The starting design was a nanobody that rested all three CDR loops on its target, a methyltransferase FkbM domain-containing protein from Salinisphaera hydrothermalis.

Target sequence: MQVGANDGVHFDNLFALVSNDKCRGLVVEPLEYYFEKLERHYAGFPNIQPIRCAIHESESTAVVYHIDPDSLDSFPPWFAGLGSFDREHLIRAGVAPEQIAAEQVDCMPLTRLIEDYRLPRVDLLQIDTEGYDAEIVKSIDFQQYPPRIIKYEQTHLSPADVQDTRRLLRDNGYRVLTQGNDCVALRLE

Starting design: QVQLQESGGGLVQPGGSLRLSCAASGRTSNKYRMGWFRQAPGKGREFVASILWNFGIEDYTDSVKGRFTISRDNAKNTMYLQMNNLKPEDTATYYCARNRSSTPRFREETIDHWGQGTQVTVSS

All structures and binding outcomes here were computed, not measured. Numbering runs sequentially along each chain, without an antibody scheme.

In CDR1, K31 hydrogen-bonded to the target backbone at F45 and I48, and Y32 to target E39. In CDR2, L52, F55 and I57 covered the surface around target Q49 and Y117. In CDR3, S102 bonded to target E39 and R52, P104 nestled against target I51, C53 and M108, and R105 formed a salt bridge with target D106.

## Design 1

K31H+R33K+F55W+R105Y was predicted to improve binding, and this design became the current lead. The larger ring of W55 extended to target L26, Y117 and L119, and the residue hydrogen-bonded to the target's P46 backbone. H31 added a bond to the backbone of target Y42. Y105 gave up the salt bridge but lay against target D106 and M108, while K33 stayed peripheral. Broader hydrophobic contact plausibly helped, though no swap was tested alone.

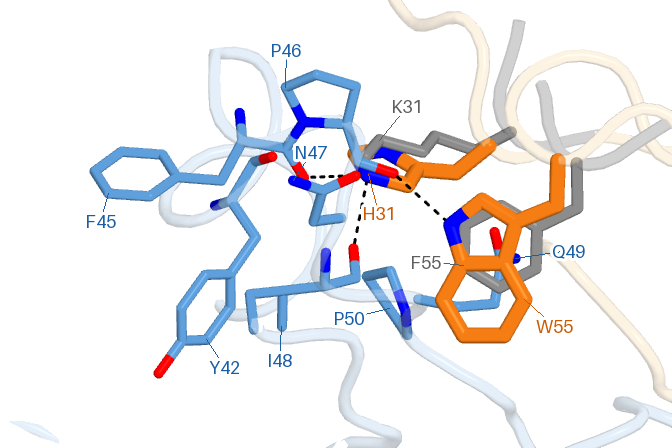
F55W and K31H near target Y42, P46 and Q49, with old side chains gray, new ones orange and target residues blue. Each close-up shows one of several predicted models, with close polar atoms joined by dashes; a bond that most other predictions lack is treated as absent in the text.

## Design 2

With S29E, predicted binding was essentially unchanged, and the lead stood. Neither serine nor glutamate made lasting contact with the target from this CDR1 position.

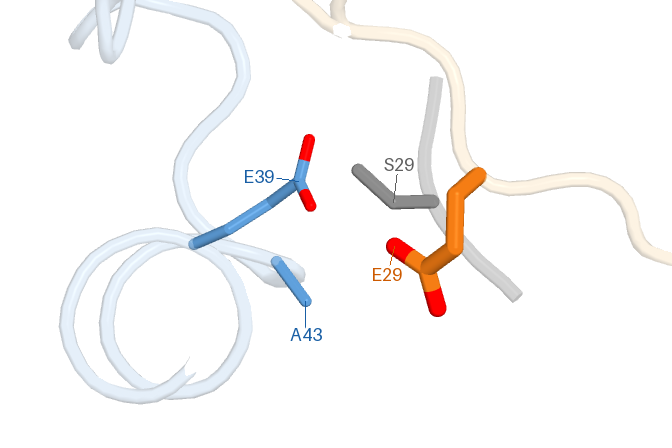
S29E with target E39 and A43.

## Design 3

S29W+L52A+I57L was predicted to be severely damaging. The binder could not be placed reliably, so its new contacts were unknown. L52 had leaned on target Q49 and Y117, and alanine may have been too short to replace it, but the other swaps could also have contributed.

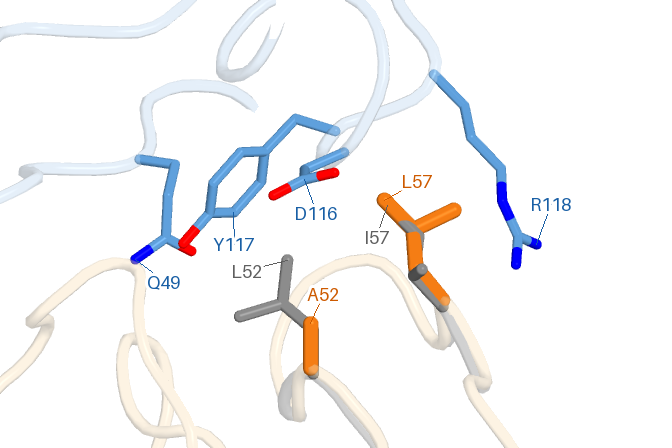
I57L and L52A near target Q49, Y117 and R118.

## Design 4

P104I was predicted to be tolerated, but was not kept. Isoleucine still touched target M108 while losing I51 and C53, and the hydrogen bond to target E39 passed from binder S102 to S101. Other CDR3 bonds disappeared, so the contacts did not readily explain the even result.

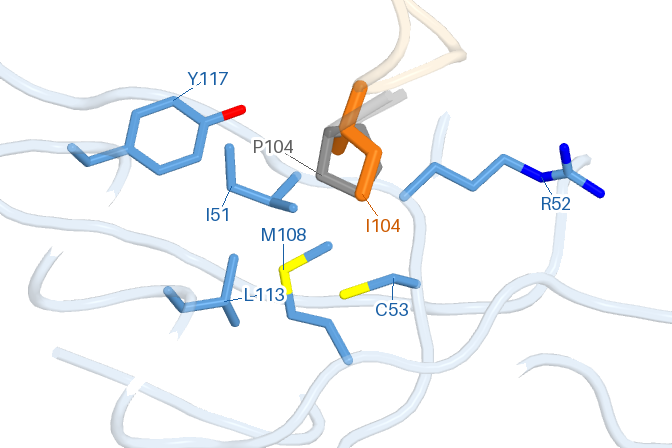
P104I among target I51, C53 and M108.

## Design 5

Predicted affinity fell with E58D+S102D+Y105V. D58 and D102 gained salt bridges to target R118 and R52, respectively, but valine lost the tyrosine's hold on target D106, C107 and M108. Charge pairs pay a price for shedding water, and these may not have offset the lost packing.

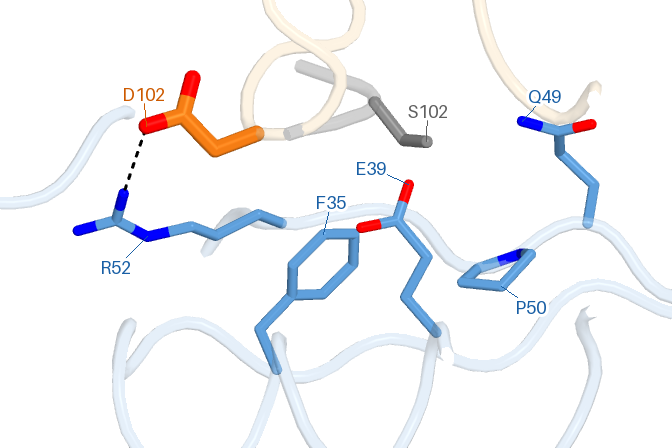
S102D beside target F35, E39 and R52.

## Design 6

W55E+I57K+E58Y+S101L was predicted to impair binding greatly. No dependable arrangement of the complex emerged. W55 and I57 had both covered target Y117, and putting charges on that partly hydrophobic surface was one likely cost.

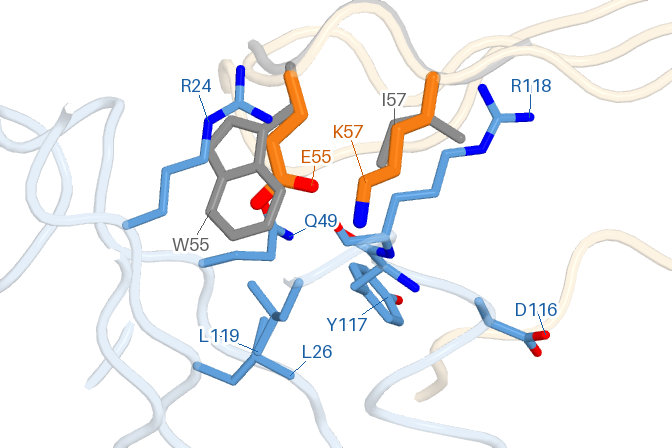
W55E and I57K overlaid on the earlier design's pose, near target L26, Y117 and R118.

## Design 7

Predicted binding was reduced by T28R+P104L+Y105M. L104 lost target I51, and neither M105 nor R28 settled on the target. Binder R100 gained salt bridges to target E32 and E39, apparently too little to replace the tyrosine's contacts and neighbouring hydrogen bonds.

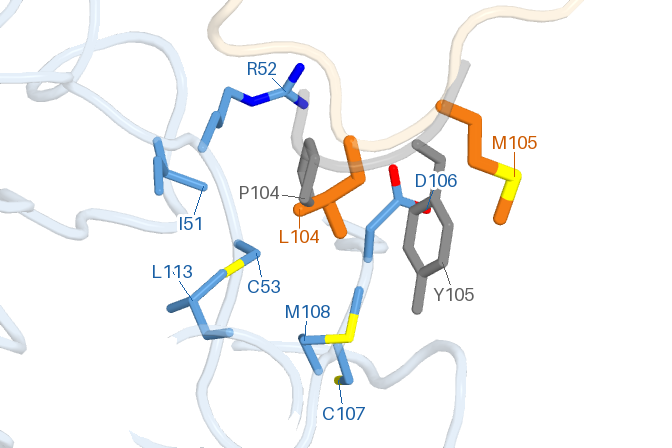
P104L and Y105M with target I51, D106 and M108.

## Design 8

For W55I+I57K+Y105G, predicted affinity fell sharply. The binder's placement became uncertain. Removing aromatic rings from both CDR2 and CDR3 probably cost packing, and K57 may have been repelled by target R118.

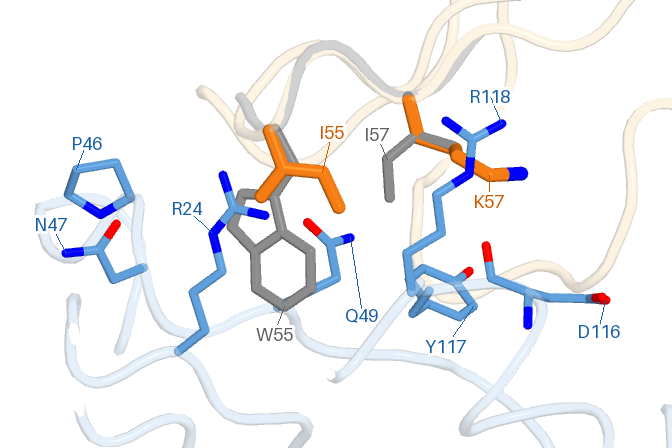
W55I and I57K overlaid on the earlier design's pose, near target R24, Y117 and R118.

## Design 9

N54L+W55H+S101I+S102V was predicted to be highly damaging. H55 retained the bond to the target's P46 backbone but none of tryptophan's broad packing, while V102 lost target F35 and E39. L54 and I101 preserved their predecessors' contacts. This suggested that position 55 needed ring surface as well as a hydrogen bond, although its effect was not isolated.

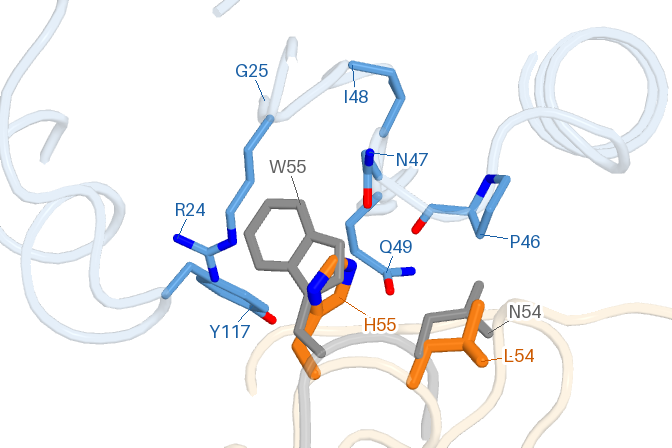
W55H and N54L around target R24, P46 and Q49.

## Design 10

K33Y+I57M+P104L+Y105R was predicted to impair binding. Y33 gained a hydrogen bond to target Y117 and M57 kept the old contacts, but L104 lost target I51. The restored R105 did not recover its original salt bridge and instead sat near target R112, where like charges may have repelled.

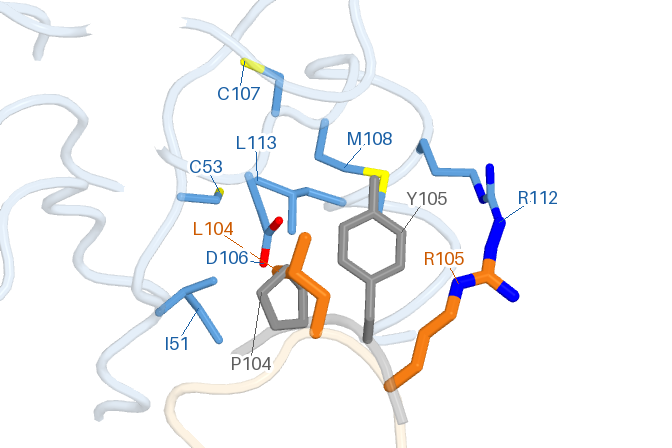
P104L and Y105R near target I51, M108 and R112.

## Design 11

With H31M+S101I+S102T, predicted affinity fell. Methionine's nonpolar side chain could not reproduce histidine's bonds to the target backbone at Y42, F45 and I48, a plausible source of the decline. In CDR3, I101 shifted from target F35 to R52, and T102 traded the bond with target E39 for backbone bonds.

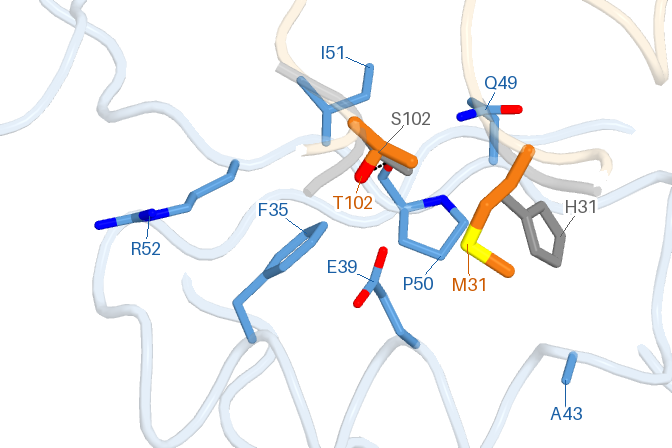
H31M and S102T with target F35, A43 and P50.

## Design 12

L52Y alone greatly reduced predicted binding. Tyrosine still contacted target Q49 and Y117, even adding a hydrogen bond to the former. However, binder H31 lost its bonds to target I48 and Q49, and binder N54 left target P46. The bulkier ring seemingly unsettled the surrounding interface.

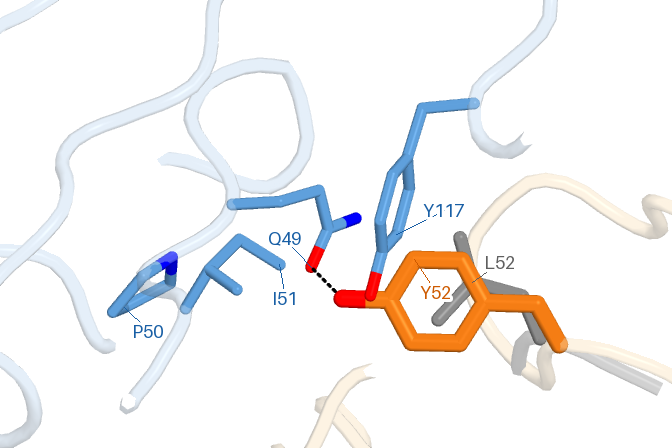
L52Y beside target Q49 and Y117.

## Design 13

Predicted affinity fell steeply with L52M+N54D+E58L+S102T. M52 lost target Q49, D54 came away from target P46, and binder H31 shed the same bonds as with L52Y, again hinting at a tight shape requirement at position 52. L58 kept its bond to target R118, which ran through the binder's backbone, and T102 lost target E39.

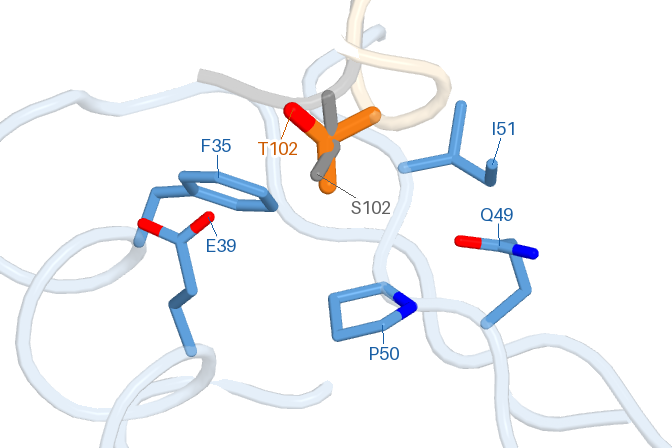
S102T near target F35, E39 and P50.

## Design 14

S102L+T103S+T110N was predicted to be advantageous and became the current lead. L102 exchanged serine's hydrogen bond for wider packing across target F35, E39 and P50, and paired its backbone with that of target R52. S103 preserved the bond to target D106, and N110 added another from a previously idle position. Either the nonpolar contact or the added polar bond could have driven the gain.

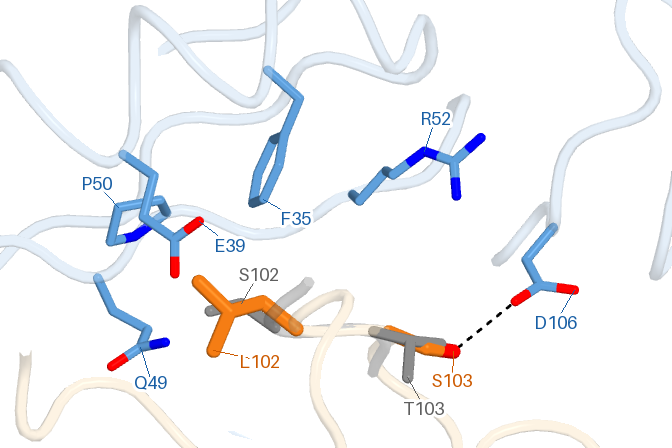
S102L and T103S with target F35, P50 and D106.

## Design 15

Y32V+I57V+P104I was predicted to impair binding severely. V32 lost a marginal contact with target E39, the shorter V57 no longer reached target Y117, and I104 left target I51. Binder L102 also lost its backbone pairing. P104I had been tolerated in the previous lead, so the valines or the altered CDR3 context may have been responsible.

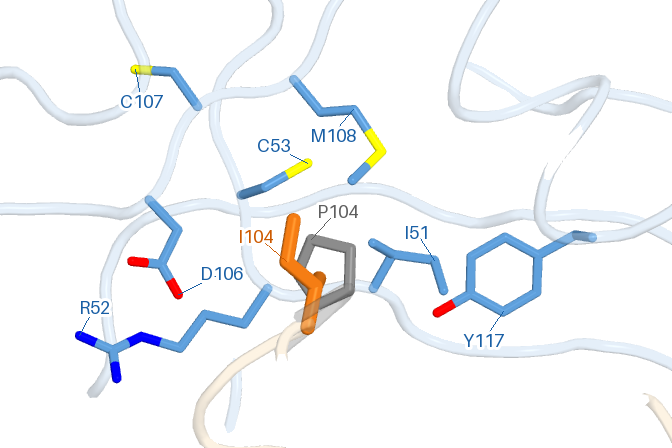
P104I near target I51, D106 and M108.

## Design 16

Predicted binding was strongly reduced by P104Y. Tyrosine abandoned target I51, C53 and M108 for D116, and binder S103 and Y105 lost their hydrogen bonds. The ring was probably too large for the site that proline had filled.

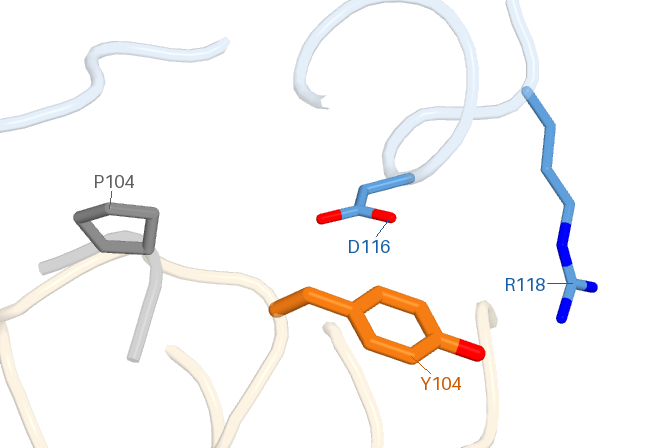
P104Y near target D116 and R118, with the old binder overlaid on the new pose.

## Design 17

Y32M+L52T+S103L was predicted to be very damaging. The smaller, polar T52 lost target Q49 and only grazed Y117, and M32 found no stable partner. L103 rested on target R52, but its side chain could not bond to target D106. These losses apparently outweighed extra packing by binder P104 and Y105.

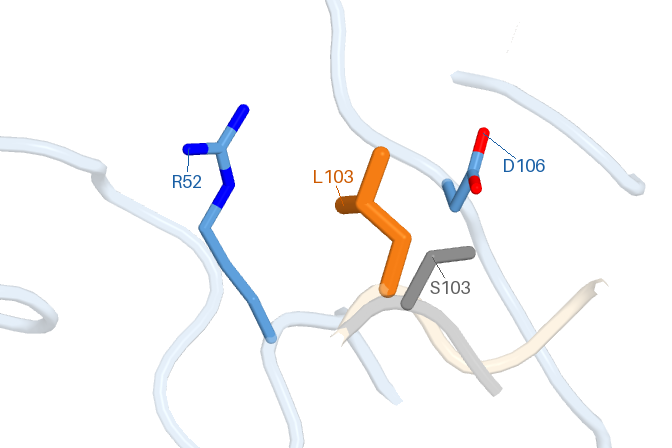
S103L beside target R52 and D106.

## Design 18

Predicted affinity rose with D112G, which was kept. Neither residue held a contact with the target, yet binder Y32 now pressed against target E39, and binder P104 reached target L113. Glycine's flexibility or the removal of a charge may have let CDR3 settle differently, but direct contacts did not explain the gain.

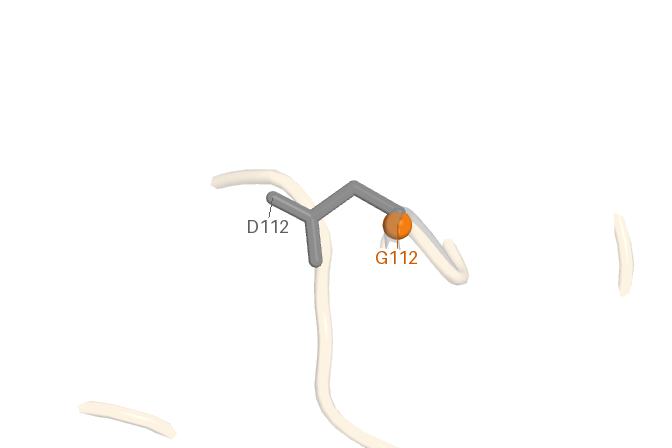
D112G, with no target residue close enough to be drawn.

## What the predictions favored

Design 18 was the best overall, with predicted binding far better than at the start. It carried K31H+R33K+F55W+S102L+T103S+R105Y+T110N+D112G.

Final design: QVQLQESGGGLVQPGGSLRLSCAASGRTSNHYKMGWFRQAPGKGREFVASILWNWGIEDYTDSVKGRFTISRDNAKNTMYLQMNNLKPEDTATYYCARNRSLSPYFREENIGHWGQGTQVTVSS

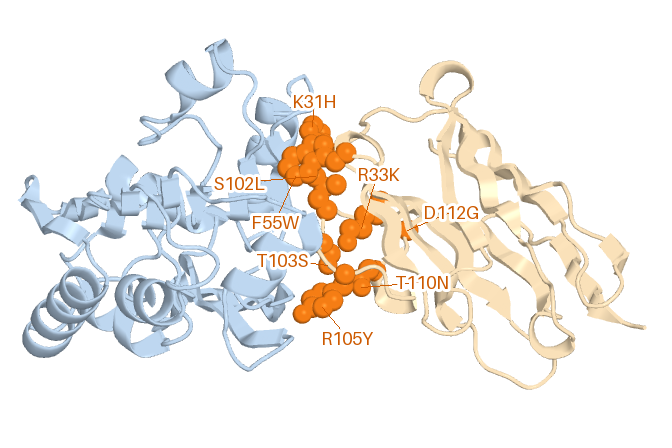
The whole final complex, with the target pale blue, the binder pale orange and side chains that differ from the start as orange spheres.

The predictions favored a binder with large aromatics on separate patches: W55 across target L26, Q49 and Y117, and Y105 against target D106 and M108. Closely fitting nonpolar residues supported them, with L52 and I57 on target Y117, L102 on target F35 and P50, and compact P104 among target I51, C53 and M108. The favored polar groups had definite partners: H31 the target backbone, Y32 target E39, and S103 and N110 target D106. Most of these preferences were inferred from combined swaps, and only the benefit of binder G112 was isolated.

The clearest thing to avoid was tyrosine at binder position 52 or 104. The predictions also disfavored combinations that shrank L52, replaced W55 or Y105, or removed the hydrogen-bonding side chain of H31, and new salt bridges did not rescue designs that had lost packing.